# Mutating a minibinder against a fructose-specific PTS IIA component

The target was the fructose-specific IIA component of the PTS system from Lachnospiraceae.

Target sequence: MELMNEGLVVLDLEAGSKEEVVEKIAGVMDKQGRLEDKEGYVADVLKREEGAPTSIGFLIATPHAKSVHVKEPSLAFARLLEPVQWADEKVQIVFQIAVPDPGQGEKHLEILAKISRKIIHDDFREGLQRATDEKEVLELVL

Starting binder: QKKDKEYVKFLKKVFNIFKEEMLESDSKALINLIVKLFKILVEDLKKKTKDPEAISIFESLLDELEKEEKKKIKNQ

The predicted pose of the binder on its target:
Amino acid sequence: MELMNEGLVVLDLEAGSKEEVVEKIAGVMDKQGRLEDKEGYVADVLKREEGAPTSIGFLIATPHAKSVHVKEPSLAFARLLEPVQWADEKVQIVFQIAVPDPGQGEKHLEILAKISRKIIHDDFREGLQRATDEKEVLELVL
Amino acid sequence: QKKDKEYVKFLKKVFNIFKEEMLESDSKALINLIVKLFKILVEDLKKKTKDPEAISIFESLLDELEKEEKKKIKNQ
């Protein structure tokens, strides 16, 4: 199963909080058959956020979890309609990562590192902000 | 440049995420992988700037993560 497809891309997501963002993106993942238990996965992501928040600058956050509630390694993208407070900064671009536990424990870090290497490039970030359809996002990310 | 401050902030945030994953891990393989991945990111960022202060901060964060790696491996 592919890491990311058009169904895992959300443009102009309406949400008012970090928790709502994570919940809505998990709903998209669940609709795409990626989760065994959506509520359990959301709980795992939000618990992970309590440790080191995943806002990483450039208006970007990377919420993630290794979770027994995940079927397949998945990367979802959302551009928020309005920026949302995420710990000490605003976020408008969200890369949400789901990785099955056990058996793929390091995969989430490999995904995070790959995305981080793209985030440092201006044209990548500008392309995400300008994208008008889901395929455009896939071509930038993948 | 203004972008150098953003790169420093970015790397500090990623460092915190990777350090948390390292501290929660019981796997030497995952601990080693975390440092390897972070080092690659640091090398990429050093190509984006000529500011010696930013470069010094990037290298200091890598050194700190390598120090944490050694502590975790010795305690396992």

All structures and effects on binding described here were predicted by computer, and none was measured.

## Round 1: L33M and D44N

With L33M and D44N in the binder's second helix, the design scored far below the start and was dropped. L33 had packed against target E106, and D44 had formed a salt bridge with target R117. The mutant could not be placed reliably on the target. Losing the charge pair may have mattered, but the two mutations were not tested separately.

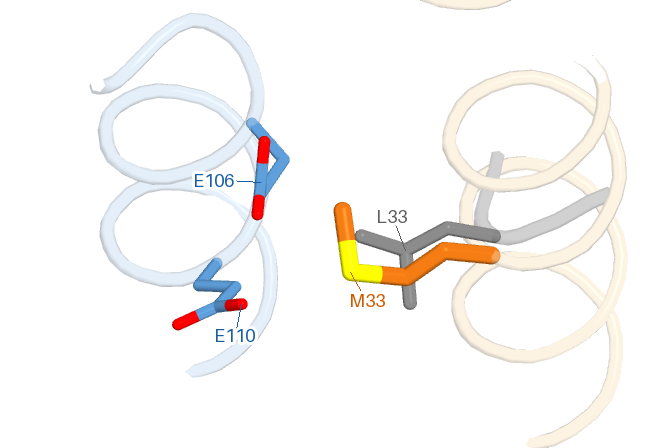
L33M near target E106 and E110, with the old side chain in gray, the new one in orange and target residues in blue. Only one of the repeated predictions is pictured each time, with dashes for its possible hydrogen bonds; a bond that most other predictions lack is treated as absent in the text.

## Round 2: V14T

V14T, in the first helix, made the modelled interaction much stronger and became the best design so far. Threonine resembles valine in shape but adds a hydroxyl, and both only grazed target I56 and S116. Elsewhere, binder L30 reached target G105, while binder Y7 and F18 lost contact with target I120 and L109, respectively. These shifts did not explain the gain.

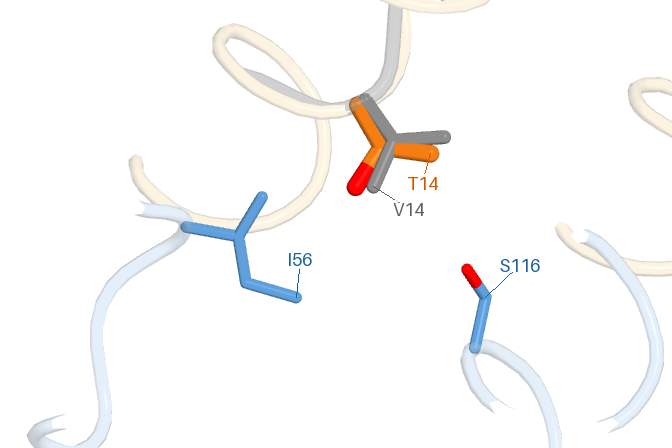
V14T beside target I56 and S116.

## Round 3: F10Y and F18N

The first-helix pair F10Y and F18N scored below the best design so far and was not kept. F10 had nestled among target I56, F58, S116, I119 and I120, while F18 had rested on target A113. The binder now sat differently, with Y10 against target E110 and K114 and N18 against I120. Added polarity at either position could have disfavored the original placement.

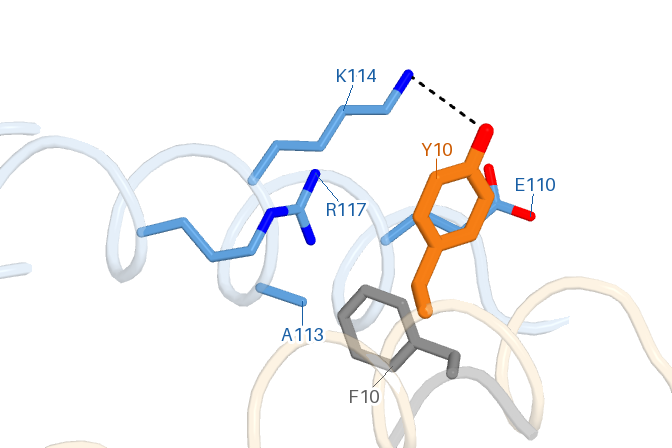
F10Y with target E110, A113, K114 and R117, the old binder overlaid on the new pose.

## Round 4: F18M

F18M alone left the modelled interaction much weaker and was discarded. The ring had packed against target A113, whereas methionine merely brushed target L109. Since methionine is also hydrophobic, the position probably depended on the bulk and rigidity of phenylalanine.

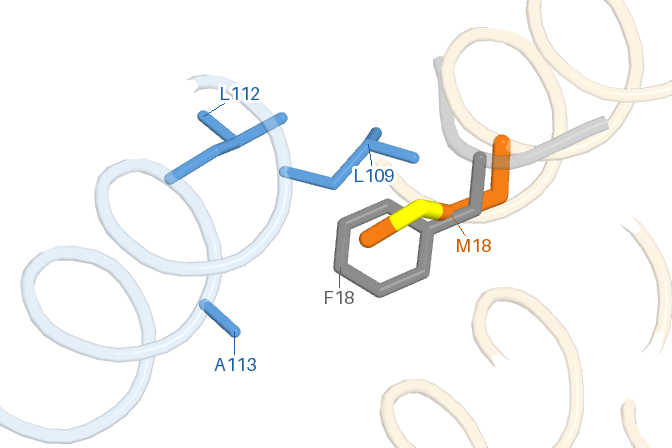
F18M near target L109, L112 and A113.

## Round 5: L30H

L30H, in the second helix, scored below the best design so far and was set aside. Leucine had touched target G105, E106 and L109. Histidine stayed against G105 and E106 and hydrogen-bonded to the latter, but lost L109. The new bond apparently did not make up for replacing a nonpolar side chain beside that leucine.

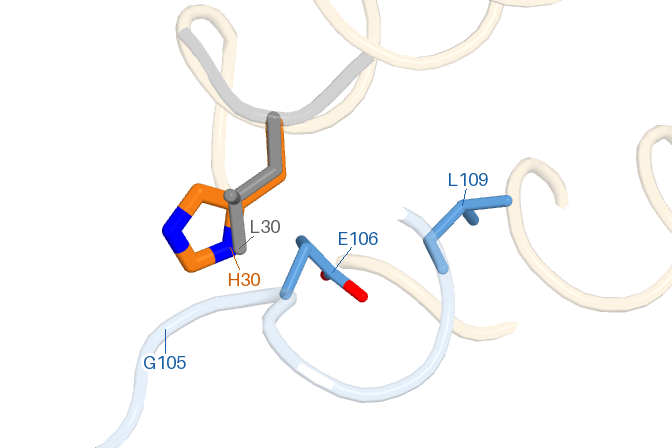
L30H with target G105, E106 and L109.

## Round 6: E20K

After E20K in the first helix, the modelled interaction was far weaker, and the mutation was dropped. Glutamate had lain against target R48, G51 and A52, but lysine touched only R48. The backbone of binder I17 also lost its hydrogen bond to R48. Placing a positive charge beside that arginine was a likely cause.

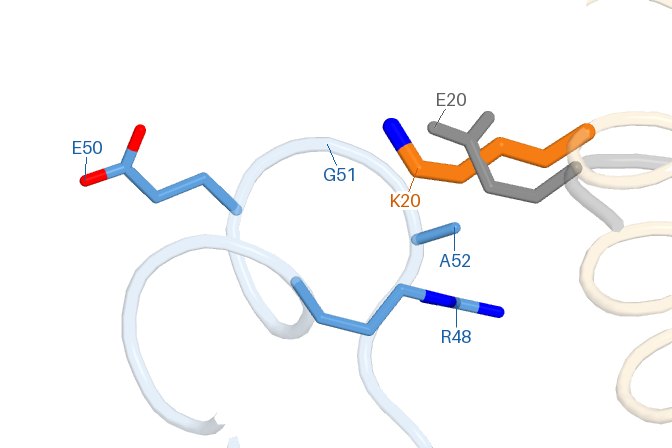
E20K near target R48, E50, G51 and A52.

## Round 7: I34A

I34A, in the second helix, scored above the V14T design and joined that mutation in the best design so far. Alanine still touched target L109, as isoleucine had. Binder K13 gained a hydrogen bond to the backbone of target S55, and binder T14 settled against target I56, although some contacts with target R48, A52 and L109 were lost. The smaller side chain may have let the helices sit more favorably.

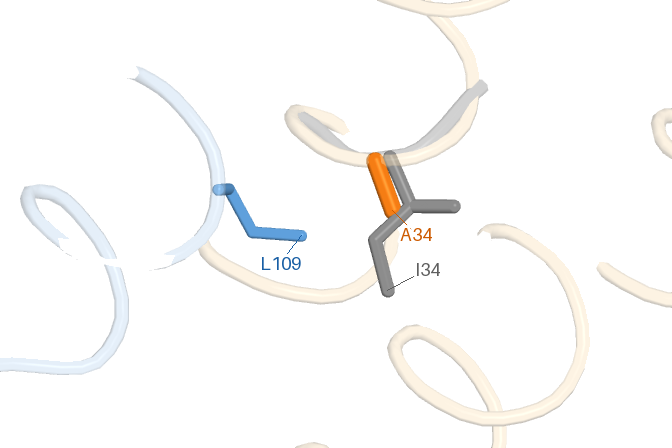
I34A beside target L109.

## Round 8: Y7L

The modelled interaction weakened with Y7L, so tyrosine stayed. Its ring had packed against target F58, which leucine hardly reached. The contacts that binder K13 and T14 had just gained also disappeared. A broad aromatic face seemed to suit F58 better than a short, branched chain.

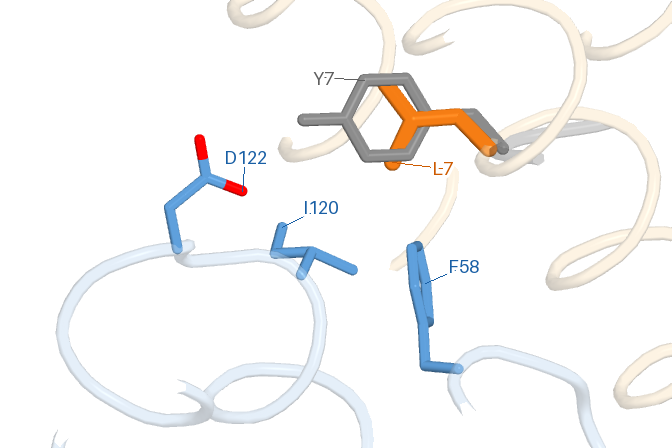
Y7L with target F58, I120 and D122.

## Round 9: K3R

K3R, near the binder's N-terminus, scored level with the best design so far and was not adopted. Both side chains formed a salt bridge with target D122 while lying close to the like charge of target R125, so the balance of attraction and repulsion probably changed little.

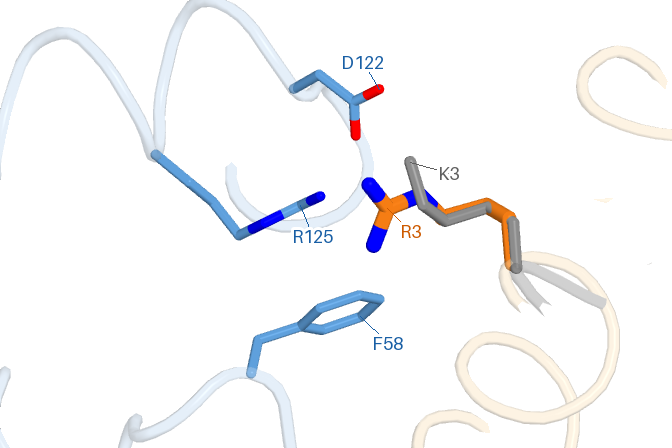
K3R near target F58, D122 and R125.

## Round 10: I40V

I40V made no real difference to the modelled interaction, and isoleucine was retained. Both residues packed against target R117 from the second helix, suggesting that the extra carbon of isoleucine contributed little.

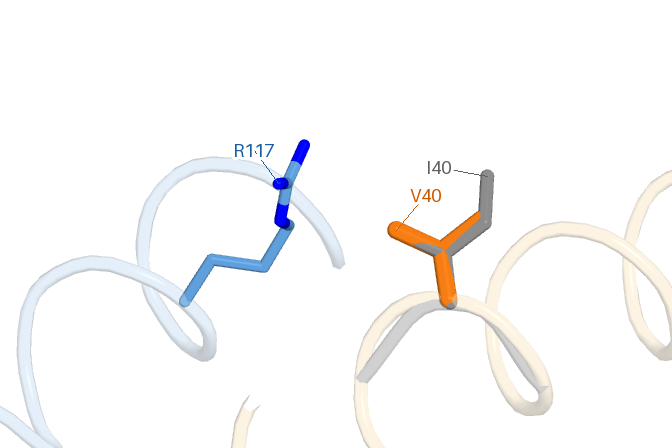
I40V beside target R117.

## Round 11: K13R

With K13R, the design scored below the best so far and went no further. Lysine had formed salt bridges with target D88 and E89, packed against I56 and hydrogen-bonded to the S55 backbone. Arginine kept all of this and added a hydrogen bond to S55. Its contacts did not account for the decline, though the bulkier tip may have disturbed packing elsewhere: binder E21 left target L112, and binder L33 left target L109.

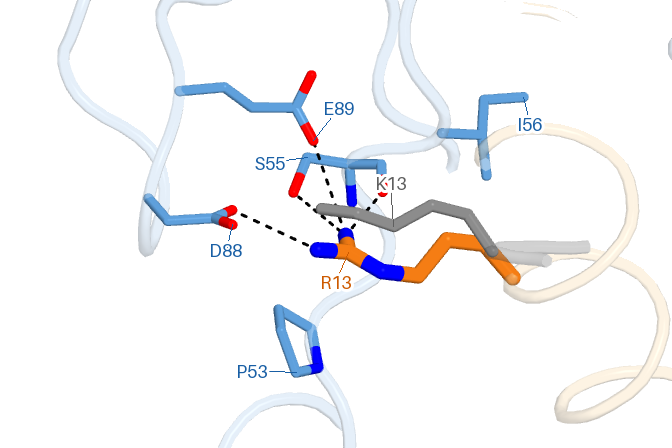
K13R among target P53, S55, I56, D88 and E89.

## Round 12: K13I

K13I made the modelled interaction far weaker and was discarded. Isoleucine still packed against target I56 but could neither pair with D88 and E89 nor hydrogen-bond to S55. Alongside the milder loss with arginine, this suggested that the site favored a positive charge, preferably on lysine's slimmer chain.

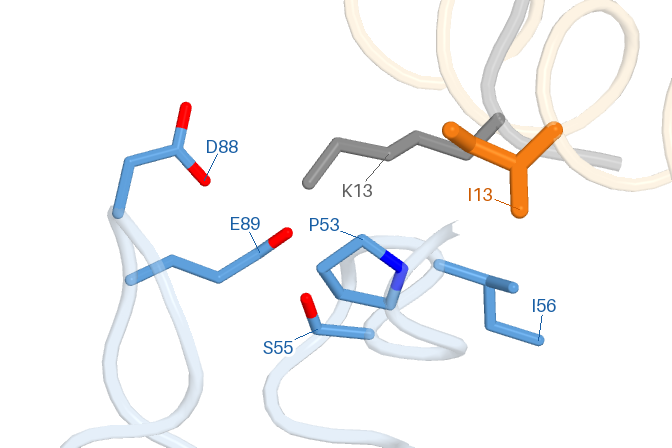
K13I among target P53, S55, I56, D88 and E89.

## Round 13: L33A and A34V

Together, L33A and A34V scored far below the best design so far, and neither was kept. L33 had packed against target E106 and L109, which alanine only skimmed. V34 touched L109 as A34 had, but the binder contacts gained in round 7 were lost. Restored bulk at position 34 may have undone that adjustment, although the shortening at position 33 could also have contributed.

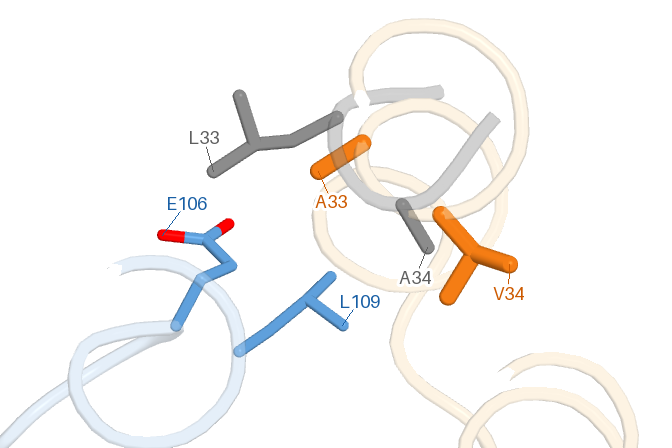
L33A and A34V near target E106 and L109.

## Round 14: K9H and E20Y

K9H and E20Y, both in the first helix, strengthened the modelled interaction and were carried forward in the best design so far. H9 replaced lysine's salt bridge to target E89 with a hydrogen bond and packing. E20 had by now touched only target R48, whereas Y20 also covered G51 and A52. Binder F18 and L30 regained target L109, while binder E21 lost a salt bridge to target K66. Neither mutation could be credited alone.

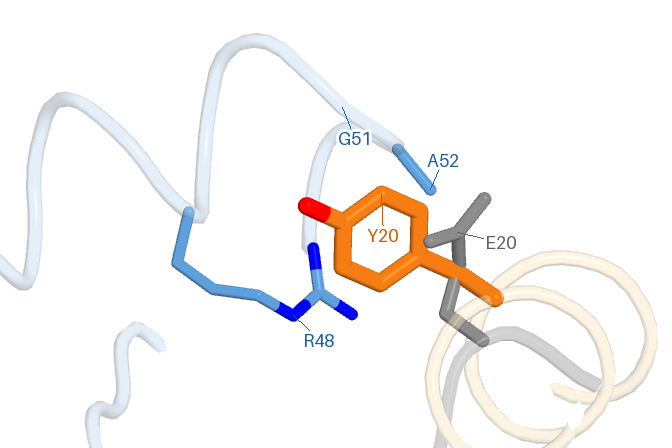
E20Y with target R48, G51 and A52.

## Round 15: Y20I

Y20I scored about the same as the best design so far, so tyrosine remained. Isoleucine kept target R48 but lost G51 and A52, while binder I17 and F18 regained target L112. The ring's wider coverage therefore seemed dispensable, or was offset by shifts elsewhere.

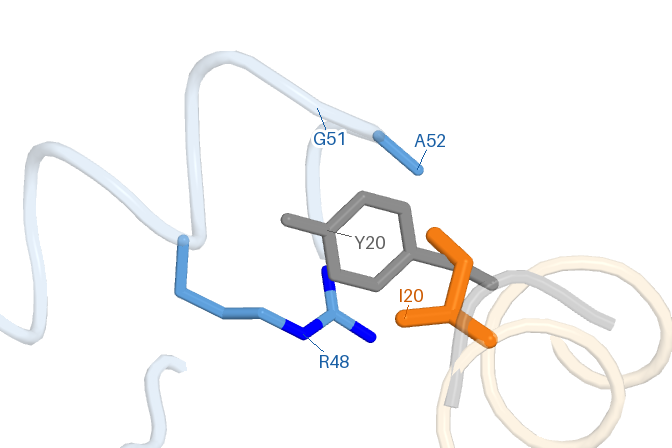
Y20I with target R48, G51 and A52.

## Round 16: I17L and L33N

The modelled interaction held steady with I17L and L33N, which were not taken forward. I17 had packed against target T54, and leucine reached I56 as well. N33 traded leucine's packing on target E106 and E110 for a hydrogen bond to E106. A polar residue appeared tolerable beside these glutamates, though opposing effects could have cancelled.

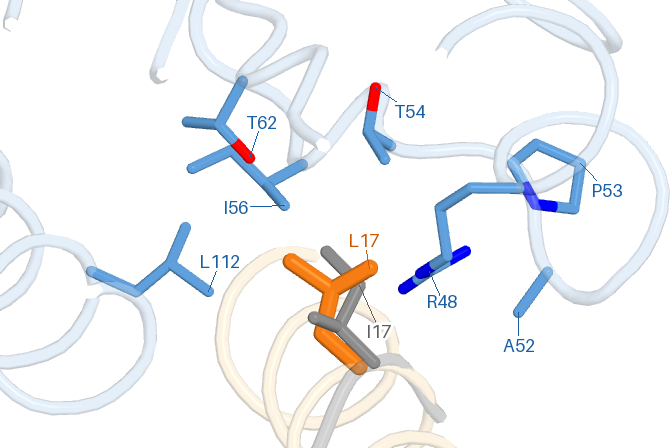
I17L near target T54, I56, T62 and L112.

## Round 17: E21D and K48R

E21D and K48R scored on a par with the best design so far and were not adopted. Binder D21 kept glutamate's salt bridge to target R48 and hydrogen bonds to target H64 and H108, but lost packing on L109. Binder R48, like the lysine it replaced, packed against target I120 and hydrogen-bonded to H121, and it also bonded to the I120 backbone. Preserving both charges probably kept the main interactions intact.

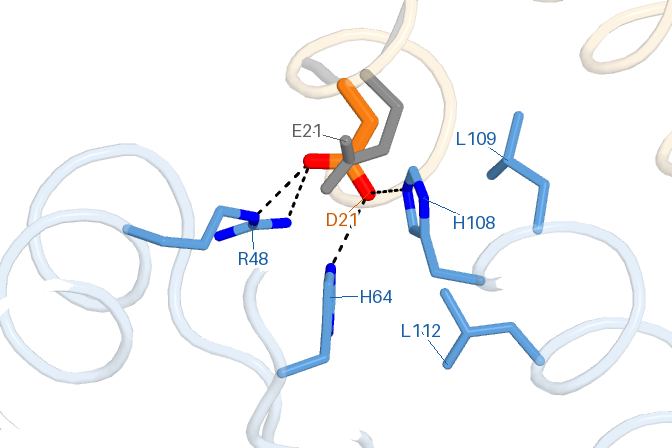
E21D with target R48, H64, H108, L109 and L112.

## The resulting design

The best design overall came from round 14 and carried K9H, V14T, E20Y and I34A. It scored far above the start, with a confidently predicted interface.

Final binder: QKKDKEYVHFLKKTFNIFKYEMLESDSKALINLAVKLFKILVEDLKKKTKDPEAISIFESLLDELEKEEKKKIKNQ

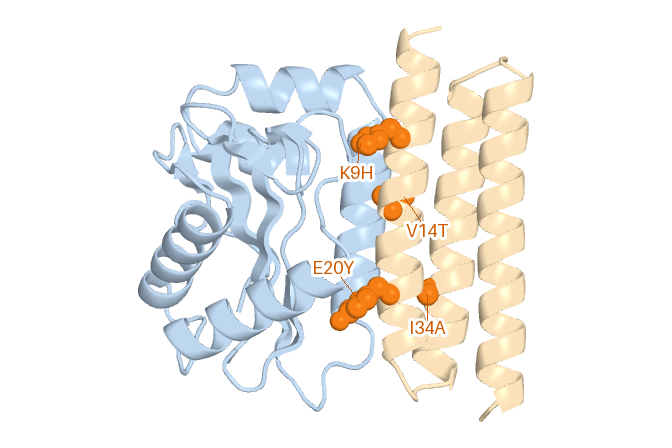
The final complex, with the target in pale blue, the binder in pale orange and the side chains that differ from the start as orange spheres.

## What this target wanted from a binder

The predictions favored aromatic side chains along the binder's first helix: Y7 against target F58, F10 among target I56, F58, I119 and I120, and F18 against target L109 and A113. On the second helix, they favored leucine at position 30 and a small alanine at 34. Binder L37, L41 and L45 continued the packing from target L109 to I120 but were never varied. Threonine was preferred to valine at binder position 14, for unclear reasons.

Complementary charges accompanied this packing. Binder K13, facing target D88 and E89, had the clearest support. The predictions also accepted either acid at binder position 21 facing target R48, and either lysine or arginine at position 3 facing target D122. Binder D44 paired with target R117, and H9 hydrogen-bonded to target E89, but neither was tested alone. Binder position 20 accepted tyrosine or isoleucine, and position 40 isoleucine or valine.

The predictions argued against lysine at binder position 20, replacing K13, giving up the rings at 7 or 18, and restoring bulk at 34. They also gave no reason to trade hydrophobic packing on target L109 for an extra hydrogen bond.